# A nanobody against a DUF5615 protein, mutant by mutant

We start with a nanobody modelled against a bacterial DUF5615 domain-containing protein.

Target sequence: MRILLDEDIPIRFRLHFQKEVNVETVEYRGWKGLKNGALLYAAQEHFDVLVTMDNNIPDQQPLQRFKLSVVILRAPSKRLEDLLKLMPELESILSGLQVGQAVRIYPPE

Starting nanobody: QVQLQESGGGLVQAGGSLRLSCAASGSTISSYNMGWYRQAPGKEREFVAGIDVEGSITYADSVKGRFTISRDNAKNTVYLQMNSLKPEDTAVYYCAVLRTFFLNPRYPTLQSFLYWGQGTQVTVSS

Structure prediction before any mutation:
């Protein structure tokens, strides 16, 4: 499983994955600043999943045309501690994602 | 924590309409993603419709244009308006609380739910 973290995800979020997965950032790939369509087009050849906070991607892009899935983290803020609350559910769904899916993950109660 | 009670099922002729209700207690539904699922005899439970906390709505392809999901936060209730009913809509309909919300219409048949209702029977005669 190859995971790309969008530029709106704190870089340190990468360090908190418990499962054996390959995680890279948009910044490490040199793709910072790419528009969503260009990002998805470039990422689909190297990654299986894009993790982002950009809630607009499913409305803007015909995800069925791309060879990856998009996970949208619906945290109350961009702070690492708020995003880490979503990590257990993120890791629980990774194995069940199908190509071209979009899913929103919400904080626990 | 959350208890769900479906109502509004019954026997109806093909082409008719029913409105299902899912009353919640123990917590407010405005904080949850809500969904309707159904199970016909001898078949797997299948997704029908869902509404997330942000108001995004997803329908199964088999019910698009005929069914409408809605939420009344003041009454702590989720509705499923079912129009143009067909015999193949015959099933027990369940209300559920969802932790994740899939925006595409392709839902897996097996997924983890936080809470389920007891179900309400809908029977559509030909």
């Amino acid at each position: 499983m190859r995971i790309l973290l969008d530029e709106d995800i704190p870089i340190r979020f990468r360090l908190h994955f418990q499962k054996e997965v390959n995680v890279e950032t948009v910044e490490y790939r040199g793709w910072k600043g790419l528009k969503n369509g260009a990002l998805l087009y470039a990422a689909q050849e190297h990654f299986d999943v894009l993790v982002t906070m950009d809630n607009n991607i499913p409305d803007q892009q015909p995800l069925q045309r791309f060879k990856l899935s998009v996970v949208i983290l619906r945290a109350p803020s961009k702070r690492l501690e708020d995003l880490l609350k979503l990590m257990p559910e993120l890791e629980s769904i990774l194995s069940g994602l199908q190509v071209g899916q979009a899913v929103r993950i919400y904080p626990p109660e | 924590q959350v208890q769900l009670q479906e109502s509004g099922g019954g026997l109806v002729q093909a082409g008719g309409s029913l409105r299902l209700s899912c009353a919640a207690s123990g917590s407010t539904i405005s904080s949850y993603n809500m969904g309707w699922y159904r199970q016909a005899p001898g078949k797997e439970r299948e997704f029908v419709a869902g509404i997330d906390v942000e108001g995004s709505i997803t329908y199964a392809d088999s019910v698009k244009g005929r069914f409408t999901i809605s939420r009344d936060n003041a009454k702590n209730t989720v509705y499923l308006q079912m129009n143009s009913l067909k015999p193949e809509d015959t099933a027990v309909y369940y209300c559920a609380v969802l932790r994740t919300f899939f925006l595409n219409p392709r839902y897996p048949t097996l997924q983890s739910f936080l809470y389920w209702g007891q179900g309400t029977q809908v029977t559509v005669s030909s």

Every structure and binding effect we discuss is computed, and none is measured. Numbering runs sequentially along each chain, without an antibody scheme.

The binder's CDR3 lies along a target strand, where Phe101 and Leu103 make backbone hydrogen bonds to target Arg104 and Ala102. Just upstream, binder Arg99 and Thr100 rest on Glu89 in a target helix. CDR2 supplies charge, with Asp52 and Glu54 forming salt bridges to target Arg104 and Arg74. Binder Asn33, in CDR1, joins Val53 against target Tyr106.

We compare each mutant with the working design, the best so far.

## 1. E54K + S56Y + N104Y

Our first mutant is E54K + S56Y + N104Y, and the predicted verdict is strongly destabilizing for binding. It finds no reliable pose, and we set it aside. Binder Glu54 pairs with target Arg74, so lysine could turn attraction into repulsion. The tyrosines also replace small side chains that hydrogen-bond to target Arg104, Gly100 and Ala102.

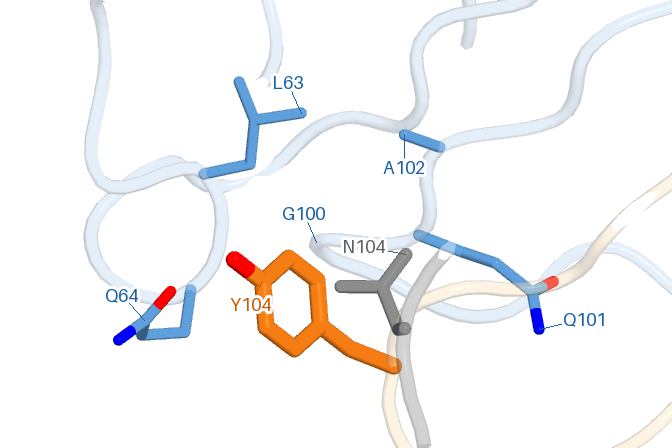
N104Y near target Gly100, Gln101 and Ala102, with the old side chain gray, the new one orange and target residues blue. Only one of the repeated predictions is pictured each time, with dashes for its possible hydrogen bonds; some don't hold up in repeat predictions, and the text doesn't count them.

## 2. V53W + F101Q + N104E

Once V53W + F101Q + N104E is introduced, we expect a far weaker binder. Its placement is uncertain, so we reason from the old contacts. Tryptophan may crowd target Tyr106, while glutamate cannot donate the hydrogen bonds that binder Asn104 can offer the target backbone. We keep the starting design.

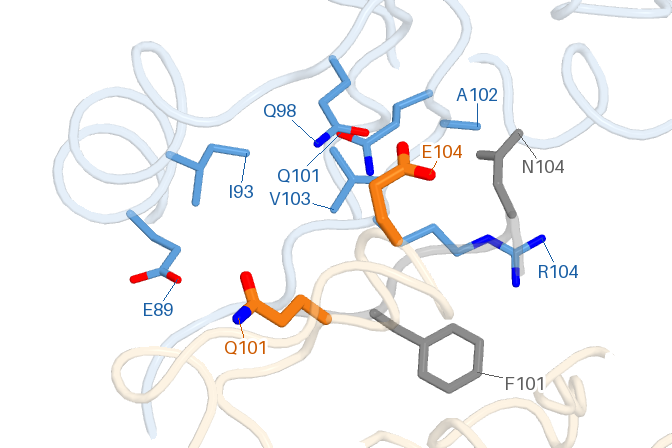
N104E and F101Q, laid onto the earlier pose, near target Gln101, Ala102, Val103 and Arg104.

## 3. R99D + F102L + L103F

After R99D + F102L + L103F, predicted affinity is much lower, again without a dependable pose. Aspartate would put negative charge beside target Glu89. The other edits reshape the CDR3 side chains resting on target Val103, Pro58 and Ala102, so the edits' effects cannot be separated.

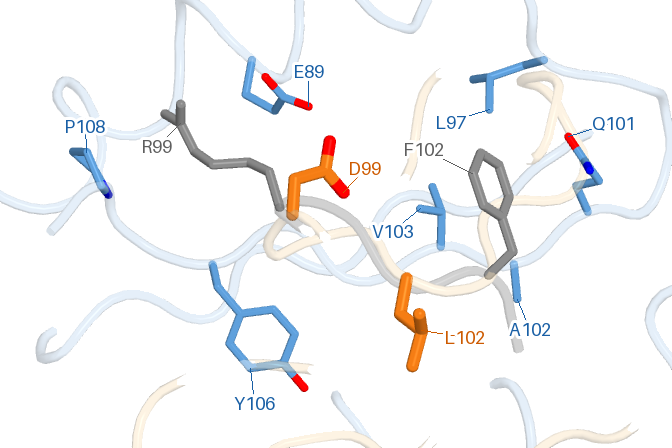
R99D and F102L, overlaid on the earlier pose, with target Glu89, Val103 and Pro108.

## 4. S31R + N33P + V53P

So, S31R + N33P + V53P versus the working design: the mutant is predicted to bind far tighter. Both prolines keep their predecessors' packing on target Tyr106, which binder Arg31 now grazes. But look at the unedited binder Tyr32. It now packs on that same ring and hydrogen-bonds to the backbone of target Pro107. The prolines may hold the loops in a shape that presents it well. All three edits carry forward.

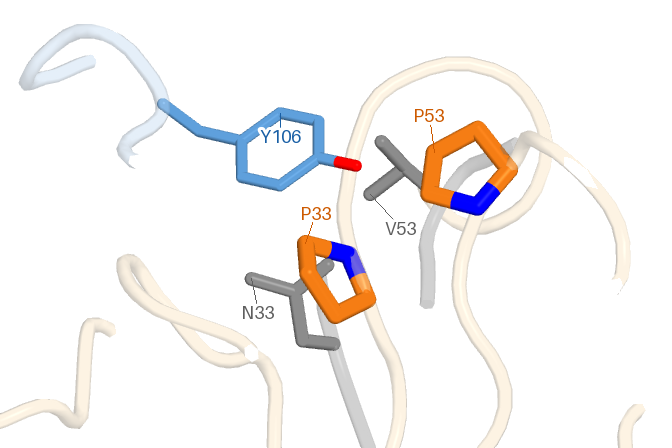
N33P and V53P beside target Tyr106.

## 5. T58V + F102Y + Y107G

T58V + F102Y + Y107G probably improves binding, by the computation, and becomes the working design. Binder Tyr102 packs on target Gln101 and Val103 just as phenylalanine did. Binder positions 58 and 107 make no lasting target contact before or after. The contacts leave this gain unexplained.

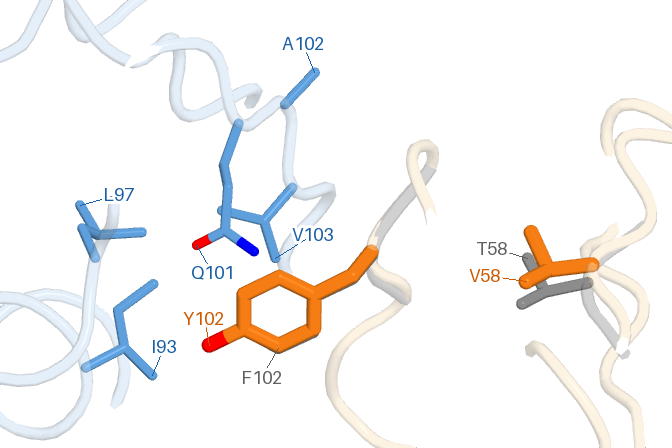
F102Y and T58V, with target Leu97, Gln101 and Val103.

## 6. Y32D + Y102E + L103R

For Y32D + Y102E + L103R, the computed verdict is severely destabilizing, and no convincing pose emerges. Each edit puts a charge where a binder ring or greasy side chain packed, against target Tyr106, Val103 and Pro58 respectively. Burying charge there is probably costly.

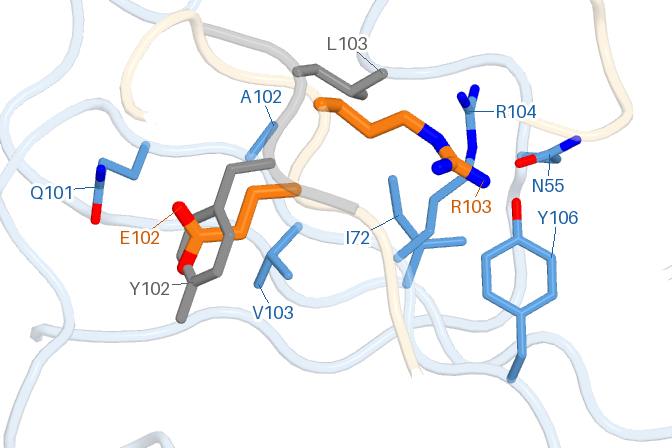
L103R and Y102E, placed on the earlier pose, near target Ala102, Val103 and Arg104.

## 7. S56A + F101V + Y102D

With S56A + F101V + Y102D in place, the nanobody becomes a much weaker predicted binder. Its Val101 preserves the backbone bond to target Arg104, but Asp102 gives up target Val103 while hydrogen-bonding to Gln101. In CDR2, Ala56 loses serine's light touch on target Arg104, and Glu54 loses its bond to target Tyr106. New hydrogen bonds to the target helix apparently cannot compensate.

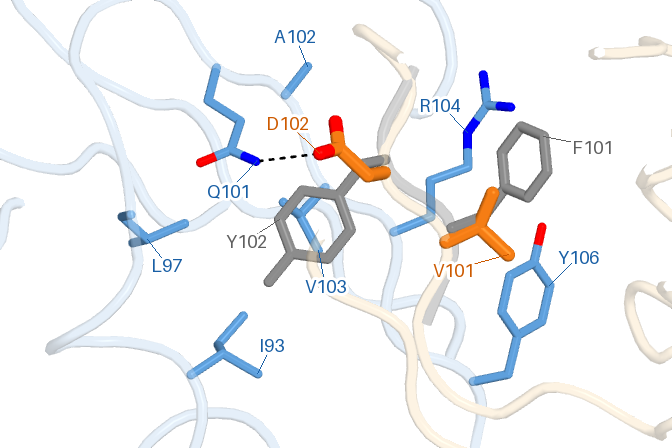
Y102D and F101V alongside target Gln101, Val103 and Arg104.

## 8. E54L + F101W + L103W

After E54L + F101W + L103W, expected affinity falls sharply, and the model cannot settle on a pose. Leucine can form neither binder Glu54's salt bridge to target Arg74 nor its hydrogen bonds to Asn55 and Tyr106. The tryptophans may also be too bulky where CDR3 pairs with the target strand.

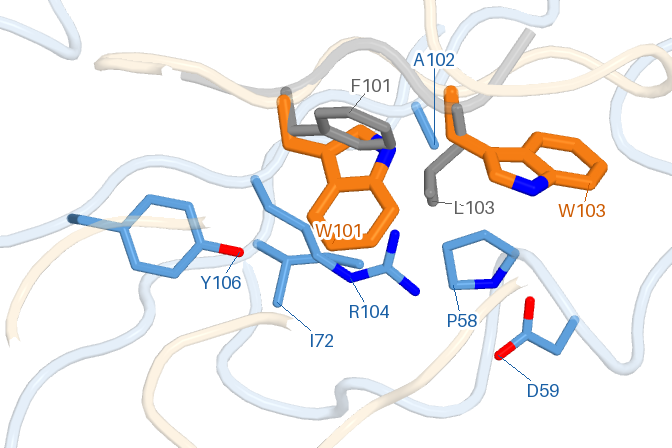
L103W and F101W near target Pro58, Ala102, Arg104 and Tyr106.

## 9. T28I + T100I + F113Y

Set T28I + T100I + F113Y against the working design, and the mutant is predicted to bind tighter. Binder Ile100 keeps threonine's contact with target Glu89 and reaches Ile93, a natural hydrophobic partner. Nearby, binder Arg99 gains a salt bridge to Glu89, and Leu110 settles on target Ser92. Binder Ile28 only brushes target Glu109, and Tyr113 makes no persistent contact. Better helix packing is a plausible reason, and we adopt all three edits.

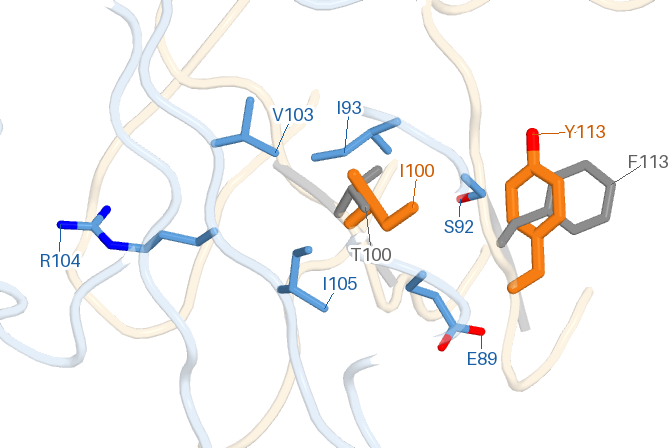
T100I and F113Y, with target Glu89, Ser92 and Ile93.

## 10. I100F + S112R + Y115R

I100F + S112R + Y115R probably makes little difference to binding in the model. Binder Phe100 extends its packing to target Ile105, while Arg112 loses serine's hydrogen bond to target Glu89. Binder Arg115 trades tyrosine's hydrogen bond and packing on target Glu109 for a salt bridge. Gains and losses may cancel, and the working design stands.

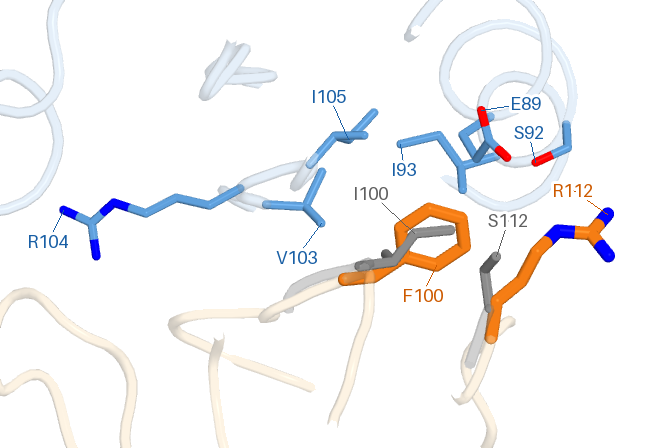
I100F and S112R near target Glu89, Ser92, Ile93 and Ile105.

## 11. D52G + N104V + R106Y

Next is D52G + N104V + R106Y, with a predicted verdict of destabilizing. Binder Gly52 gives up the salt bridge to target Arg104. In CDR3, Val104 and Tyr106 barely reach the target, whereas their predecessors hydrogen-bonded to its backbone at Val99, Gly100 and Ala102. Losing these polar anchors probably accounts for the decline.

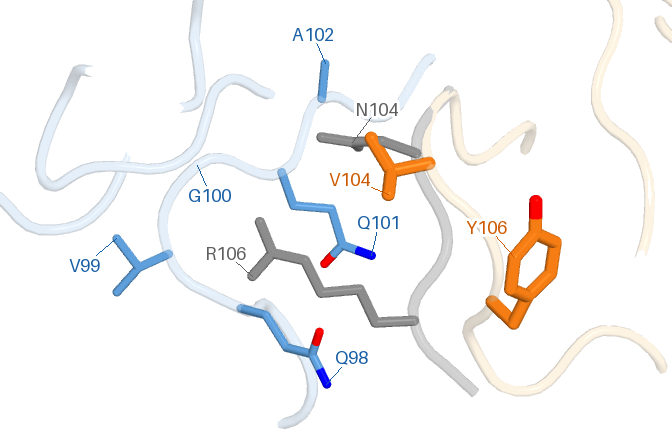
N104V and R106Y beside the target stretch from Gln98 to Ala102.

## 12. I100S + F101Y + Y102F

Once we introduce I100S + F101Y + Y102F, the binder is predicted to be weaker. Its Ser100 hydrogen-bonds to target Glu89 but no longer reaches Ile93, and its Arg99 loses the salt bridge. Binder Tyr101 keeps the backbone pairing, and Phe102 actually adds packing on target Leu97 and Gln101. That makes the loosened helix contact a likely suspect.

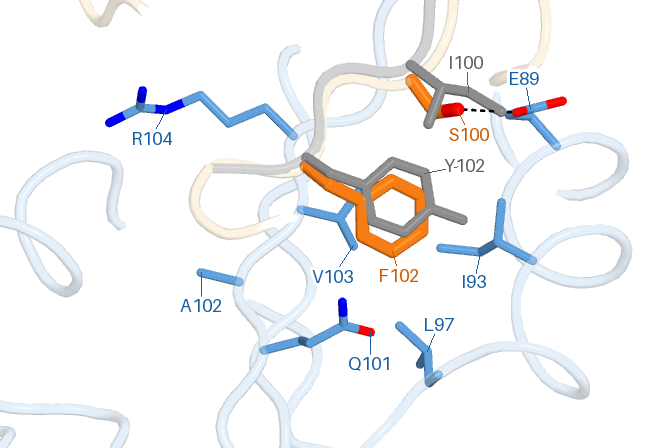
I100S and Y102F, with target Glu89, Ile93, Leu97 and Val103.

## 13. S56E + L114W + Y115F

After S56E + L114W + Y115F, computed affinity is lower. Binder Glu56 replaces a hydrogen bond to target Arg104 with a like charge near target Asp59. Binder Trp114 packs on target Glu109, but Phe115, lacking the hydroxyl, lets go of it. Binder Asn104 also loses its backbone partners, so the cost may be spread widely.

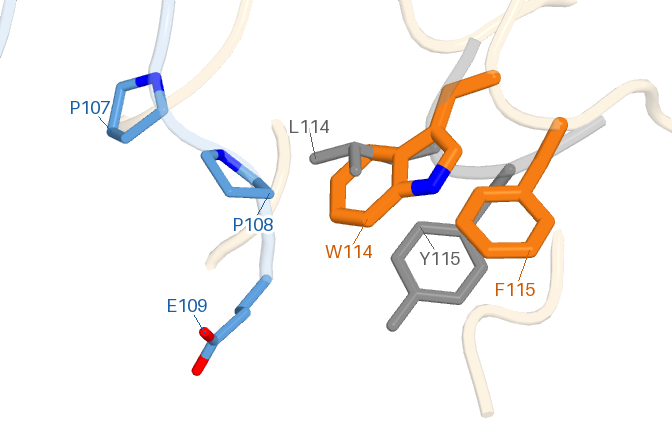
L114W and Y115F near target Pro107, Pro108 and Glu109.

## 14. I28K + P33F + P105Y

How does I28K + P33F + P105Y compare? We expect it to bind far more weakly. Binder Phe33 still packs on target Tyr106, yet neighboring Tyr32 loses its hold on that ring and on target Pro107. Binder positions 28 and 105 touch the target faintly at most, before or after. This fits a role for proline 33 in shaping CDR1.

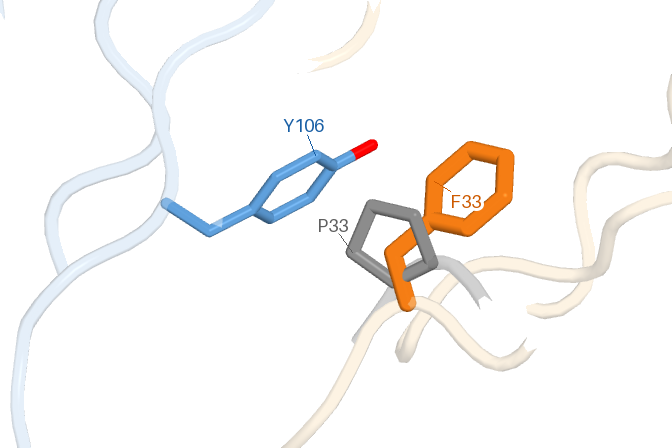
P33F beside target Tyr106.

## 15. R99P + S112T + L114I

R99P + S112T + L114I probably impairs binding severely, according to the prediction. Binder Pro99 keeps a backbone bond to target Tyr106 but loses arginine's salt bridge to Glu89 and its packing on Pro107 and Pro108. Binder Thr112 and Ile114 fall out of contact, and Leu110 leaves the target helix. Much of CDR3's support seems to go at once.

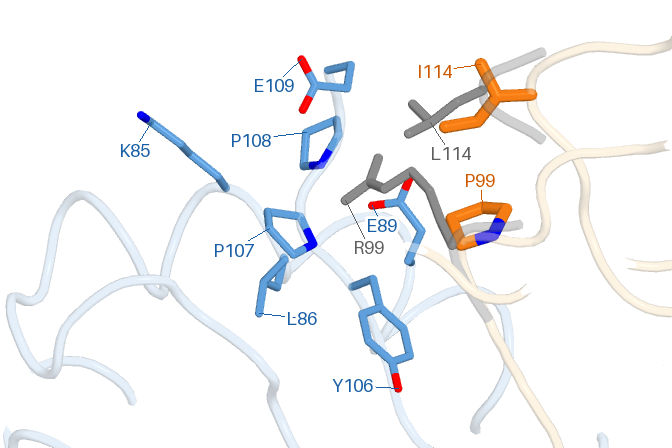
R99P and L114I, with target Glu89, Tyr106, Pro107 and Pro108.

## 16. I28V + E54R + I100W

For I28V + E54R + I100W, the modelled verdict is strongly destabilizing. Binder Arg54 finds a salt bridge to target Asp59, but forfeits the one to Arg74 and sits near the positive target Arg104. Binder Trp100 touches more of the target, yet Leu110 loses the helix, perhaps through crowding. Binder Val28 loses only a glancing contact with target Glu109. A larger footprint at one position need not help the whole.

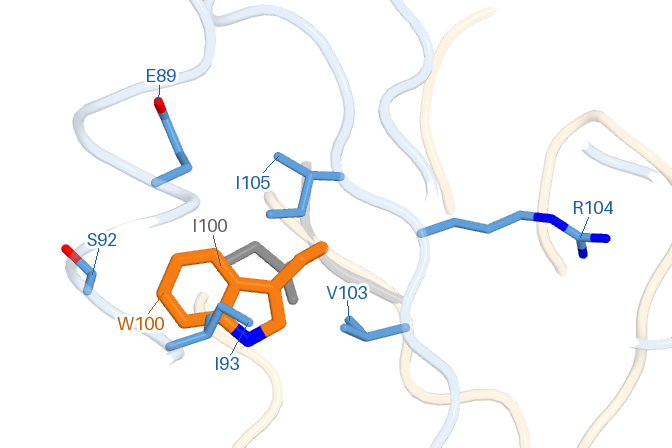
I100W among target Glu89, Ser92, Ile93, Val103 and Ile105.

## 17. R31S + P33N + Y102F

Once R31S + P33N + Y102F restores these starting residues, we have a far weaker predicted binder. Its Ser31 still skims target Tyr106, Asn33 still packs there, and Phe102 still covers target Val103. But binder Tyr32 again loses target Tyr106 and Pro107, even with Pro53 present. Both replacements of proline 33 share this loss, though neither comes alone.

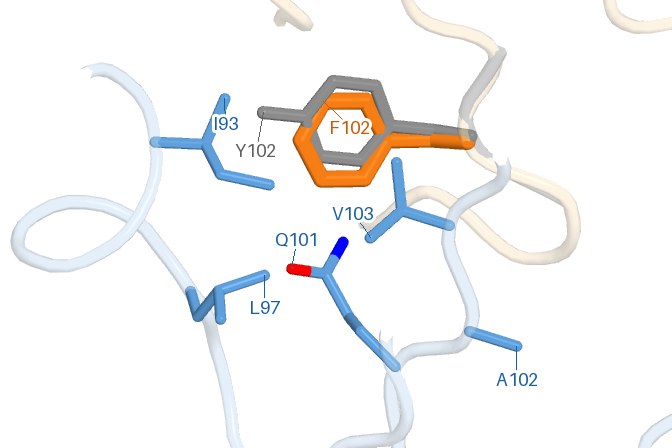
Y102F near target Leu97, Gln101 and Val103.

## 18. F101K + Y102T + R106T

After F101K + Y102T + R106T, predicted affinity is far lower, with no trustworthy pose. The edits strip the aromatic rings from the strand-pairing part of CDR3 and remove the arginine that reaches target Gln98 and the Val99 backbone. Any of these losses could contribute, and we keep the working design.

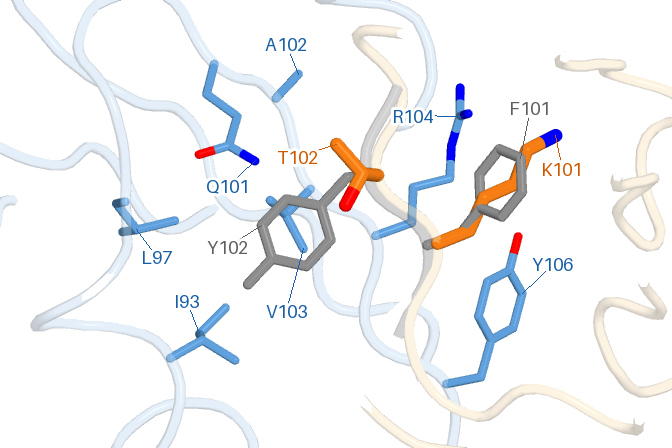
F101K and Y102T, superimposed on the earlier pose, with target Gln101, Val103 and Arg104.

## The best design and what this target wants

The best design is mutant 9, which also carries the edits of mutants 4 and 5. It is predicted to bind far better than the start, with a confidently modelled interface.

Final nanobody: QVQLQESGGGLVQAGGSLRLSCAASGSIISRYPMGWYRQAPGKEREFVAGIDPEGSIVYADSVKGRFTISRDNAKNTVYLQMNSLKPEDTAVYYCAVLRIFYLNPRGPTLQSYLYWGQGTQVTVSS

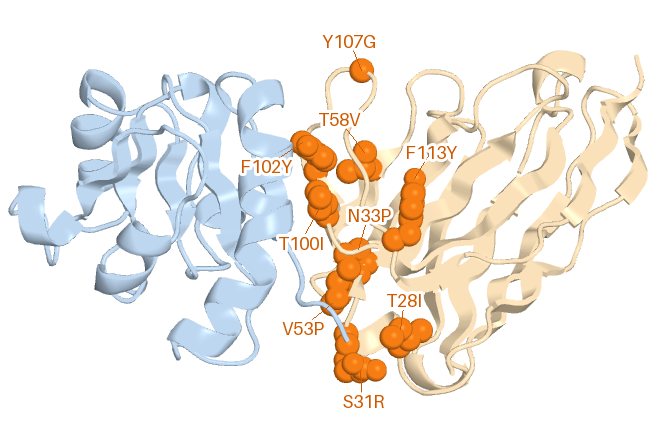
The final complex, with the target pale blue, the binder pale orange and side chains that differ from the start as orange spheres.

Because edits come in groups, preferences at single positions remain inferences. The predictions favor a CDR3 that pairs with the target strand through Phe101 and Leu103, with an aromatic Tyr102 covering target Val103. Binder Asn104 and Arg106 then hydrogen-bond to the adjoining target backbone. At the target helix, they favor binder Arg99 against Glu89 and a hydrophobic residue at binder position 100 reaching Ile93, with isoleucine sufficient and phenylalanine apparently tolerated.

Around target Tyr106, the favored arrangement is binder Tyr32 with prolines at 33 and 53. Facing target Arg104 and Arg74, it is the acidic binder pair Asp52 and Glu54, with a small, polar Ser56.

The predictions argue against reversing those charges, putting charge or extra bulk into the strand-pairing segment, and giving up proline 33. They also caution us that a new contact is worth little when the neighbors lose theirs.